# Fitting a nanobody to a DUF1858 protein

A lone tyrosine sits among the many acidic side chains of a helical site on the target, a DUF1858 domain-containing protein from Candidatus Shapirobacteria.

Target sequence: MKKEEKLISKDMVIAELVEKYPDLAMVLVEDYGFHCIGCFASGMETLEQGAMVHGMGKEDIKVMIENLNELLMSEKNSGKSKTGN

Starting nanobody: QVQLVESGGGLVQAGGSLRLSCAASGRTSSVLTMGWFRQAQGKEREFVATIRLSRGETYYTNSVKGRFTISRDDATNTVYLQMNSLKPEDTAIYYCAAARVYFSNLYDDPSRYRYWGQGTQVTVSS

Predicted structure:
Amino acid sequence: MKKEEKLISKDMVIAELVEKYPDLAMVLVEDYGFHCIGCFASGMETLEQGAMVHGMGKEDIKVMIENLNELLMSEKNSGKSKTGN
Amino acid sequence: QVQLVESGGGLVQAGGSLRLSCAASGRTSSVLTMGWFRQAQGKEREFVATIRLSRGETYYTNSVKGRFTISRDDATNTVYLQMNSLKPEDTAIYYCAAARVYFSNLYDDPSRYRYWGQGTQVTVSS
Repeated sequence: MKKEEKLISKDMVIAELVEKYPDLAMVLVEDYGFHCIGCFASGMETLEQGAMVHGMGKEDIKVMIENLNELLMSEKNSGKSKTGN
Repeated sequence: QVQLVESGGGLVQAGGSLRLSCAASGRTSSVLTMGWFRQAQGKEREFVATIRLSRGETYYTNSVKGRFTISRDDATNTVYLQMNSLKPEDTAIYYCAAARVYFSNLYDDPSRYRYWGQGTQVTVSS
């Protein structure tokens, strides 16, 4: 089982993001103002839907998804490994 | 969790050049944007330049476009502001700033930047 990475997309359910990537969920709260991340974690809202609730247009959502993926890749490039390789 | 240290400020005559440096330390893997703001005496802090680190995209306020260049050292967590053809109106305290994320259309909004340096004085005399 190598290469477990999954690209974050606008259609990703927020609850999945909270479960798989809690550090990125905190970016949503602290930098994007997703004040009730727990409310999204119990529902089926996607990243796109949550972003629209916070007033983001399509370009803003595209850039948010880019940021989240870039943060994910940056963390892997810092030499941190979940499985010891 | 990110610390920013500016250097390279000083006194220079109009038409001269300076290069500002901003060294980032700490959790730098969680910073996607770095930029420069400046504040002249009696004025509000204003945007100068920013760079989207992962993509190398750069943005400038109009008054410095063509004269200032923001860049980064790929091997270090250091961002530079090369300032050429300096004018007296460029006199200000220059602040390095960093954000965890890049915000399209808000890259010039200082409230989007979580981390700030102490500032370095640039004085341009005629």

All structures and binding changes described here are a computational model's predictions, not experimental observations. Numbering runs sequentially along each chain, and residues belong to the nanobody unless marked as the target's. Each variant is made from, and compared with, the current lead, initially the starting nanobody.

## The CDR loops across the site

Problem: Binder L32 lies against target N67, E70 and L71, S54 hydrogen-bonds to target E70, and the Y102 backbone bonds to target N67. What follows from L32A, S54R and Y102T?

Solution: The calculation strongly disfavors this variant and cannot place it reliably. Losing leucine's packing may matter, but no mutation is isolated.

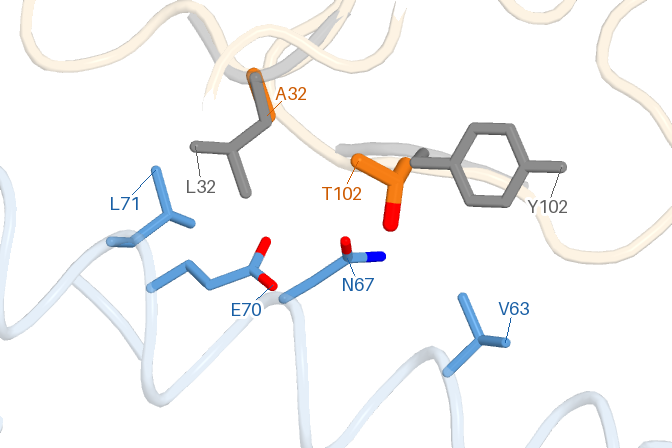
Y102T and L32A overlaid on the earlier pose, with old side chains gray, new ones orange, and target V63, N67, E70 and L71 blue. Throughout, dashed lines are the polar contacts of just the one model drawn; only those that persist from model to model count as bonds in the text.

Problem: In CDR3, R100 forms salt bridges with target E30 and D31, F103 rests on target D31 and Y32, and S104 grazes target E59, D60 and V63. How do R100Q, F103L and S104Y fare?

Solution: By the model, binding is far less likely. No dependable pose emerges, possibly because both a charge and a contacting ring are removed.

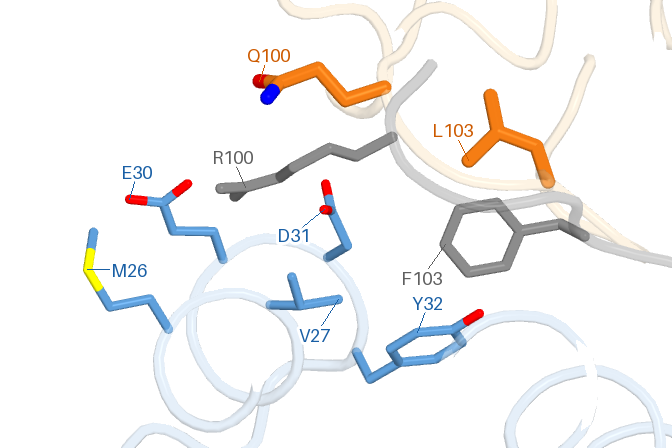
R100Q and F103L with target M26, V27, E30, D31 and Y32.

Problem: R55 in CDR2 pairs with target E66 and E70, while S104 makes only glancing contact. What about R55G with S104G?

Solution: The pair is computed to be very unfavorable. Its placement is uncertain; lost salt bridges and floppier loops are both plausible causes.

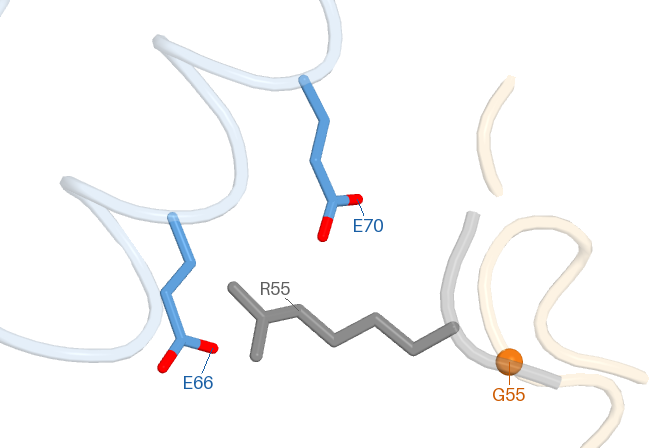
R55G with target E66 and E70.

Problem: R114 in CDR3 just brushes target E30 and D31. What does R114Y do?

Solution: The calculation disfavors it. The tyrosine packs against and hydrogen-bonds to both residues, so contacts alone do not explain this. Positive charge near these acids may be worth more.

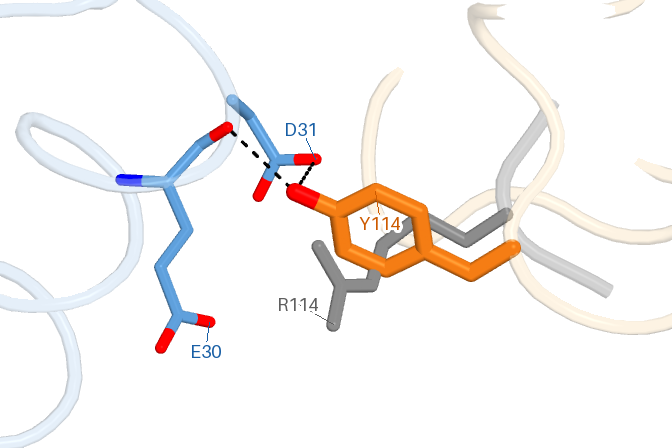
R114Y with target E30 and D31.

Problem: S54 in CDR2 offers its hydrogen bond to target E70. How does S54K compare?

Solution: Predicted binding is essentially unchanged, and the current lead stays. Lysine touches target E70 without the bond, perhaps compensating through charge attraction.

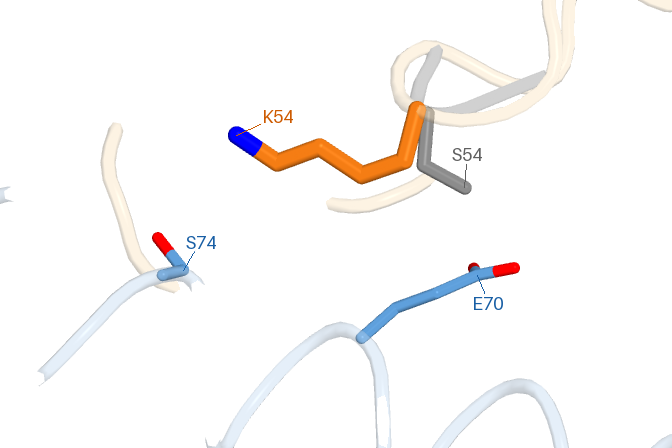
S54K with target E70 and S74.

## CDR1 and the rim

Problem: S29 bonds through its backbone to target S74, S30 skims target L71, and CDR2's R52 pairs with target E66 and E70. What comes of S29Y, S30I and R52L?

Solution: This variant is less likely to bind, by the model. Y29 adds contact with target E75, S78 and K80, but L52 has no steady partner and packing thins elsewhere. The larger rim contact apparently cannot repay the missing salt bridges.

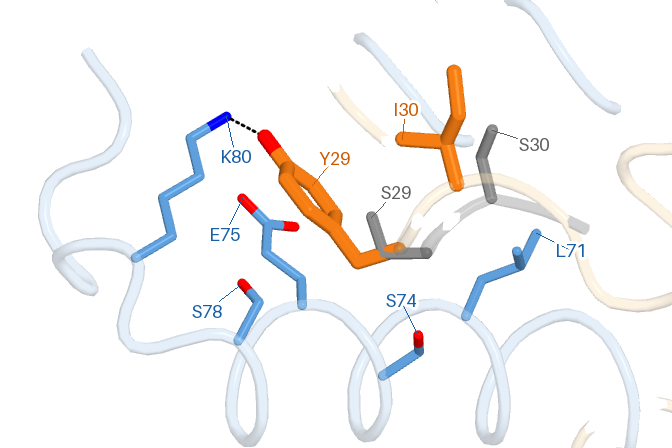
S29Y and S30I with target L71, S74, E75, S78 and K80.

Problem: R27 in CDR1 has no lasting contact, and S104 hardly reaches target E59, D60 and V63. What happens with R27K and S104P?

Solution: The calculation favors the pair, which enters the current lead. K27 forms salt bridges with target D23 and E75, P104 settles against target V63, and R114 gains a hydrogen bond to the target E30 backbone. Proline may also steady CDR3, though neither mutation can be credited alone.

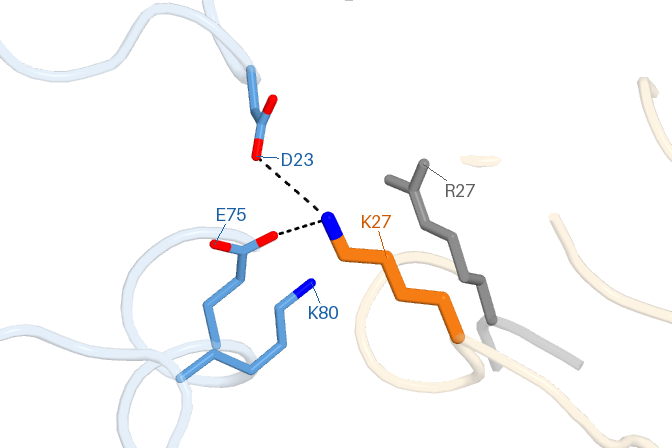
R27K with target D23, E75 and K80.

## The center of CDR3

Problem: V101 nestles against target D31, Y32 and N67, while R114 bonds to target E30 and pairs with target D31. How do V101L and R114H fare?

Solution: Together they are computed to be unfavorable. L101 also reaches target V27, but H114 loses both polar links, and R55 and F103 lose some packing. As with R114Y, removing the charge may be costly.

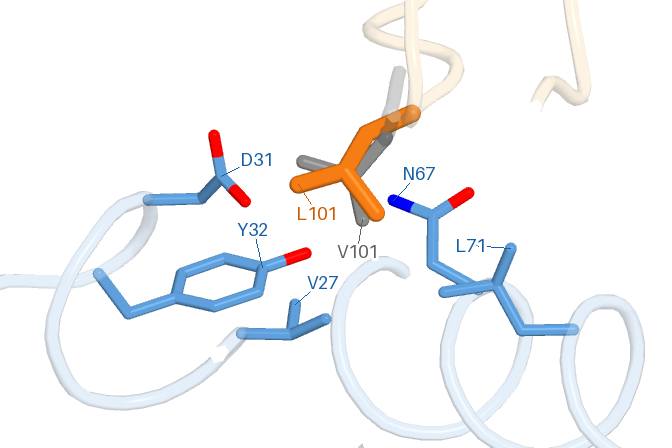
V101L with target V27, D31, Y32, N67 and L71.

Problem: Y102 now leans on target V63, besides its backbone bond to target N67. What is the effect of Y102I?

Solution: The model makes binding less likely. The backbone bond survives, but packing with target V63 goes, as do the R52 and R55 salt bridges to target E66. A side chain branched near the backbone may shift how the loops sit.

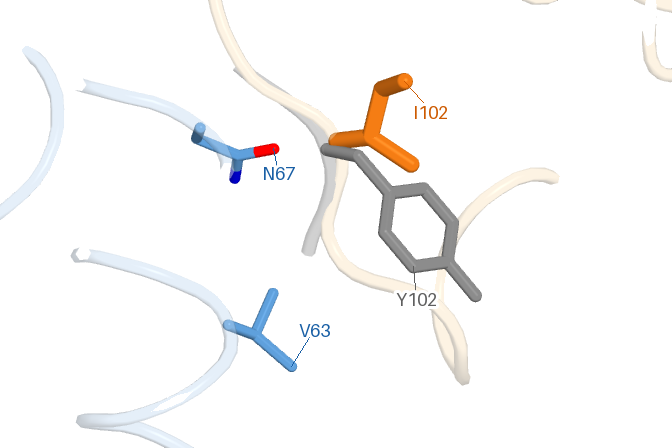
Y102I with target V63 and N67.

Problem: Starting from the same tyrosine, in contact with target V63 and N67, what does Y102F do?

Solution: It is favored by the calculation and joins the current lead. F102 keeps the backbone bond and also loses target V63, but the CDR2 salt bridges remain. The ring may preserve loop geometry; the contacts do not explain why dropping the hydroxyl helps.

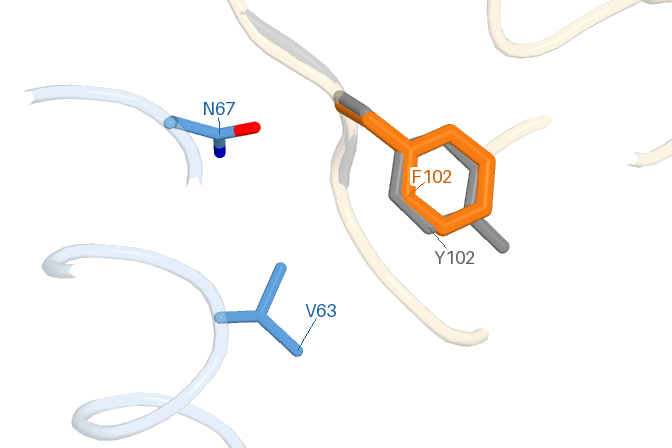
Y102F with target V63 and N67.

## The acidic patches facing CDR2 and CDR3

Problem: S54 bonds to target E70, and P104 sits on target V63. What results from S54R with P104L?

Solution: The computed effect is neutral, so neither is kept. R54 touches target E70 without the hydrogen bond, L104 adds target E59, and S29 loses packing with target S74. Gains and losses may cancel.

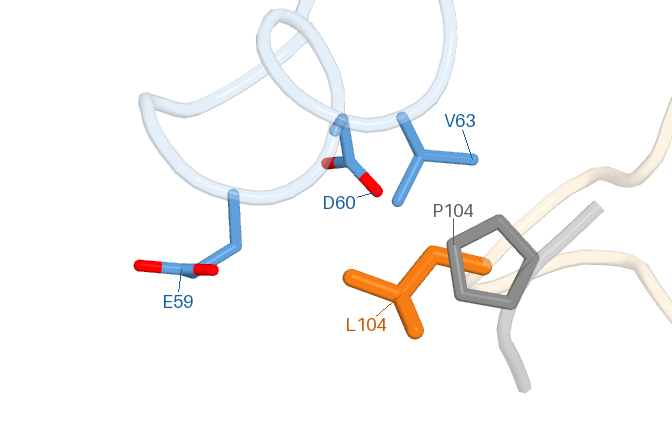
P104L with target E59, D60 and V63.

Problem: With S54 still bonded to target E70, what about S54D?

Solution: It is computed to be highly unfavorable. D54 lies against target E70 without the bond, R52 loses its salt bridge there, and S29 releases target S74. Since lysine is tolerated here, repulsion between acids is the likely cause.

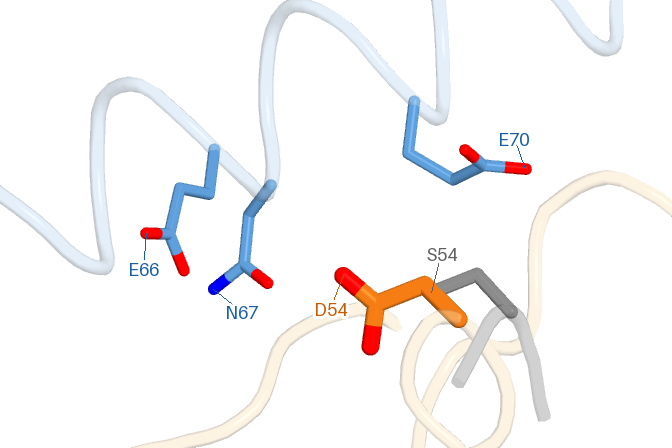
S54D with target E66, N67 and E70.

Problem: R100 pairs with target E30 and D31, and R112, also in CDR3, grazes target D31. How do R100L and R112L compare with the current lead?

Solution: Binding becomes much less likely, by the model. L100 makes only faint contact and L112 has no steady partner. Leucines cannot balance this acidic patch, which probably explains the joint result.

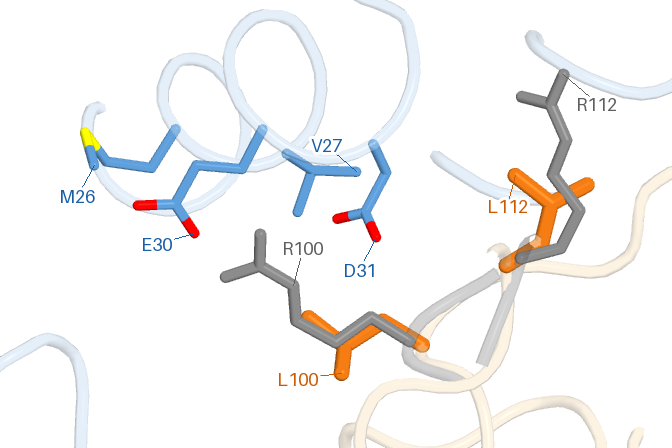
R100L and R112L with target M26, V27, E30 and D31.

Problem: S30 brushes target L71, R55 bridges target E66 and E70, and F103 covers target D31 and Y32. What follows from S30D, R55F and F103V?

Solution: The calculation disfavors the set. D30 stays marginal, F55 touches target E66 without salt bridges, and V103 scarcely reaches target Y32. Lost charge pairing and reduced packing may both contribute.

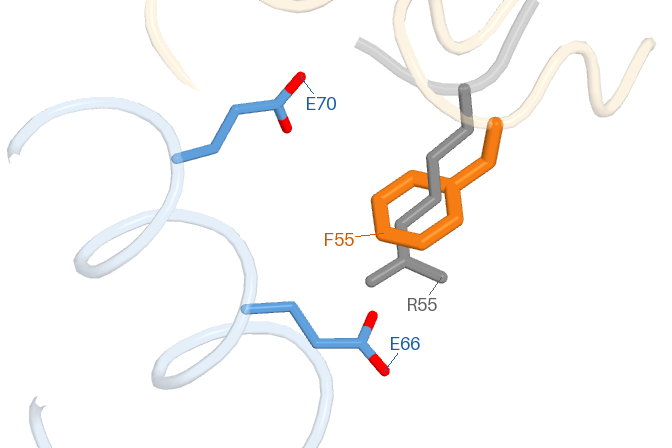
R55F with target E66 and E70.

Problem: R52 forms salt bridges with target E66 and E70. What does R52H do?

Solution: This mutation is computed to be unfavorable. Histidine replaces the bridges with a hydrogen bond to target E70, while S54 and R55 lose contacts. Shorter and mostly uncharged, it seems unable to serve both acids.

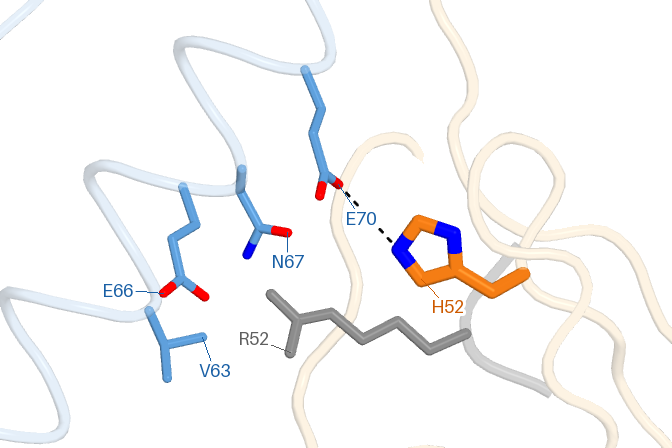
R52H with target V63, E66, N67 and E70.

Problem: S30 skims target L71, S54 bonds to target E70, and CDR3's N105 has no steady partner. What comes of S30E, S54K and N105F?

Solution: Favored by the calculation, this variant becomes the current lead. F105 and P104 both meet target E59 and D60. K54 touches target E70 and bonds to target S74, which loses its bond to S29; binder E30 stays marginal. S54K alone was neutral in an earlier design, so the wider CDR3 contact is a plausible but unproven cause.

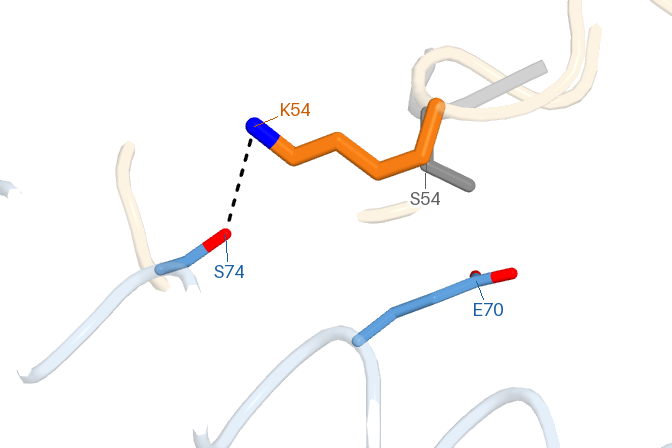
S54K with target E70 and S74.

## The whole interface

The best design carries R27K, S30E, S54K, Y102F, S104P and N105F. By the model, it is far more likely to bind than the start, and its interface is confidently predicted.

Final sequence: QVQLVESGGGLVQAGGSLRLSCAASGKTSEVLTMGWFRQAQGKEREFVATIRLKRGETYYTNSVKGRFTISRDDATNTVYLQMNSLKPEDTAIYYCAAARVFFPFLYDDPSRYRYWGQGTQVTVSS

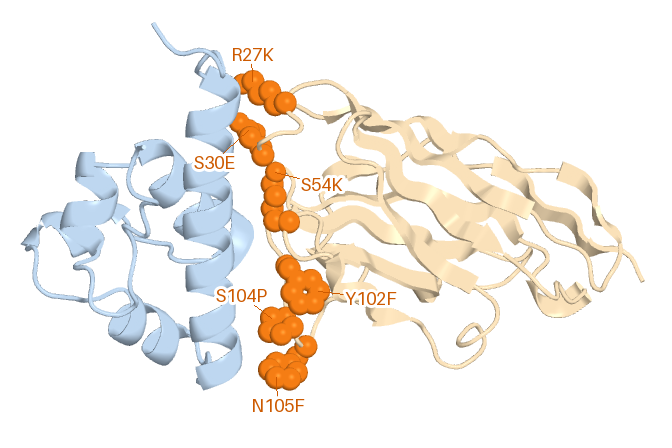
The final complex, with the target pale blue, the nanobody pale orange, and side chains that differ from the start as orange spheres.

The predictions favor arginines facing the target's acids: R52 and R55 at the patch formed by target E66 and E70, and R100 and R114 at target E30 and D31. Position 54 accepts serine or a positive side chain. The K27 salt bridges do not appear in the final interface, so their value is less certain.

Between these patches, the predictions favor nonpolar packing: L32 against target N67, E70 and L71, and V101 and F103 against target D31 and Y32. Position 102 bonds through its backbone and does best with phenylalanine among the residues tried. P104 and F105 extend the contact toward target E59 and D60, though neither was tested alone.

The calculation argues against an acid at 54, isoleucine at 102, and giving up interface arginines, even when the variant gains other contacts.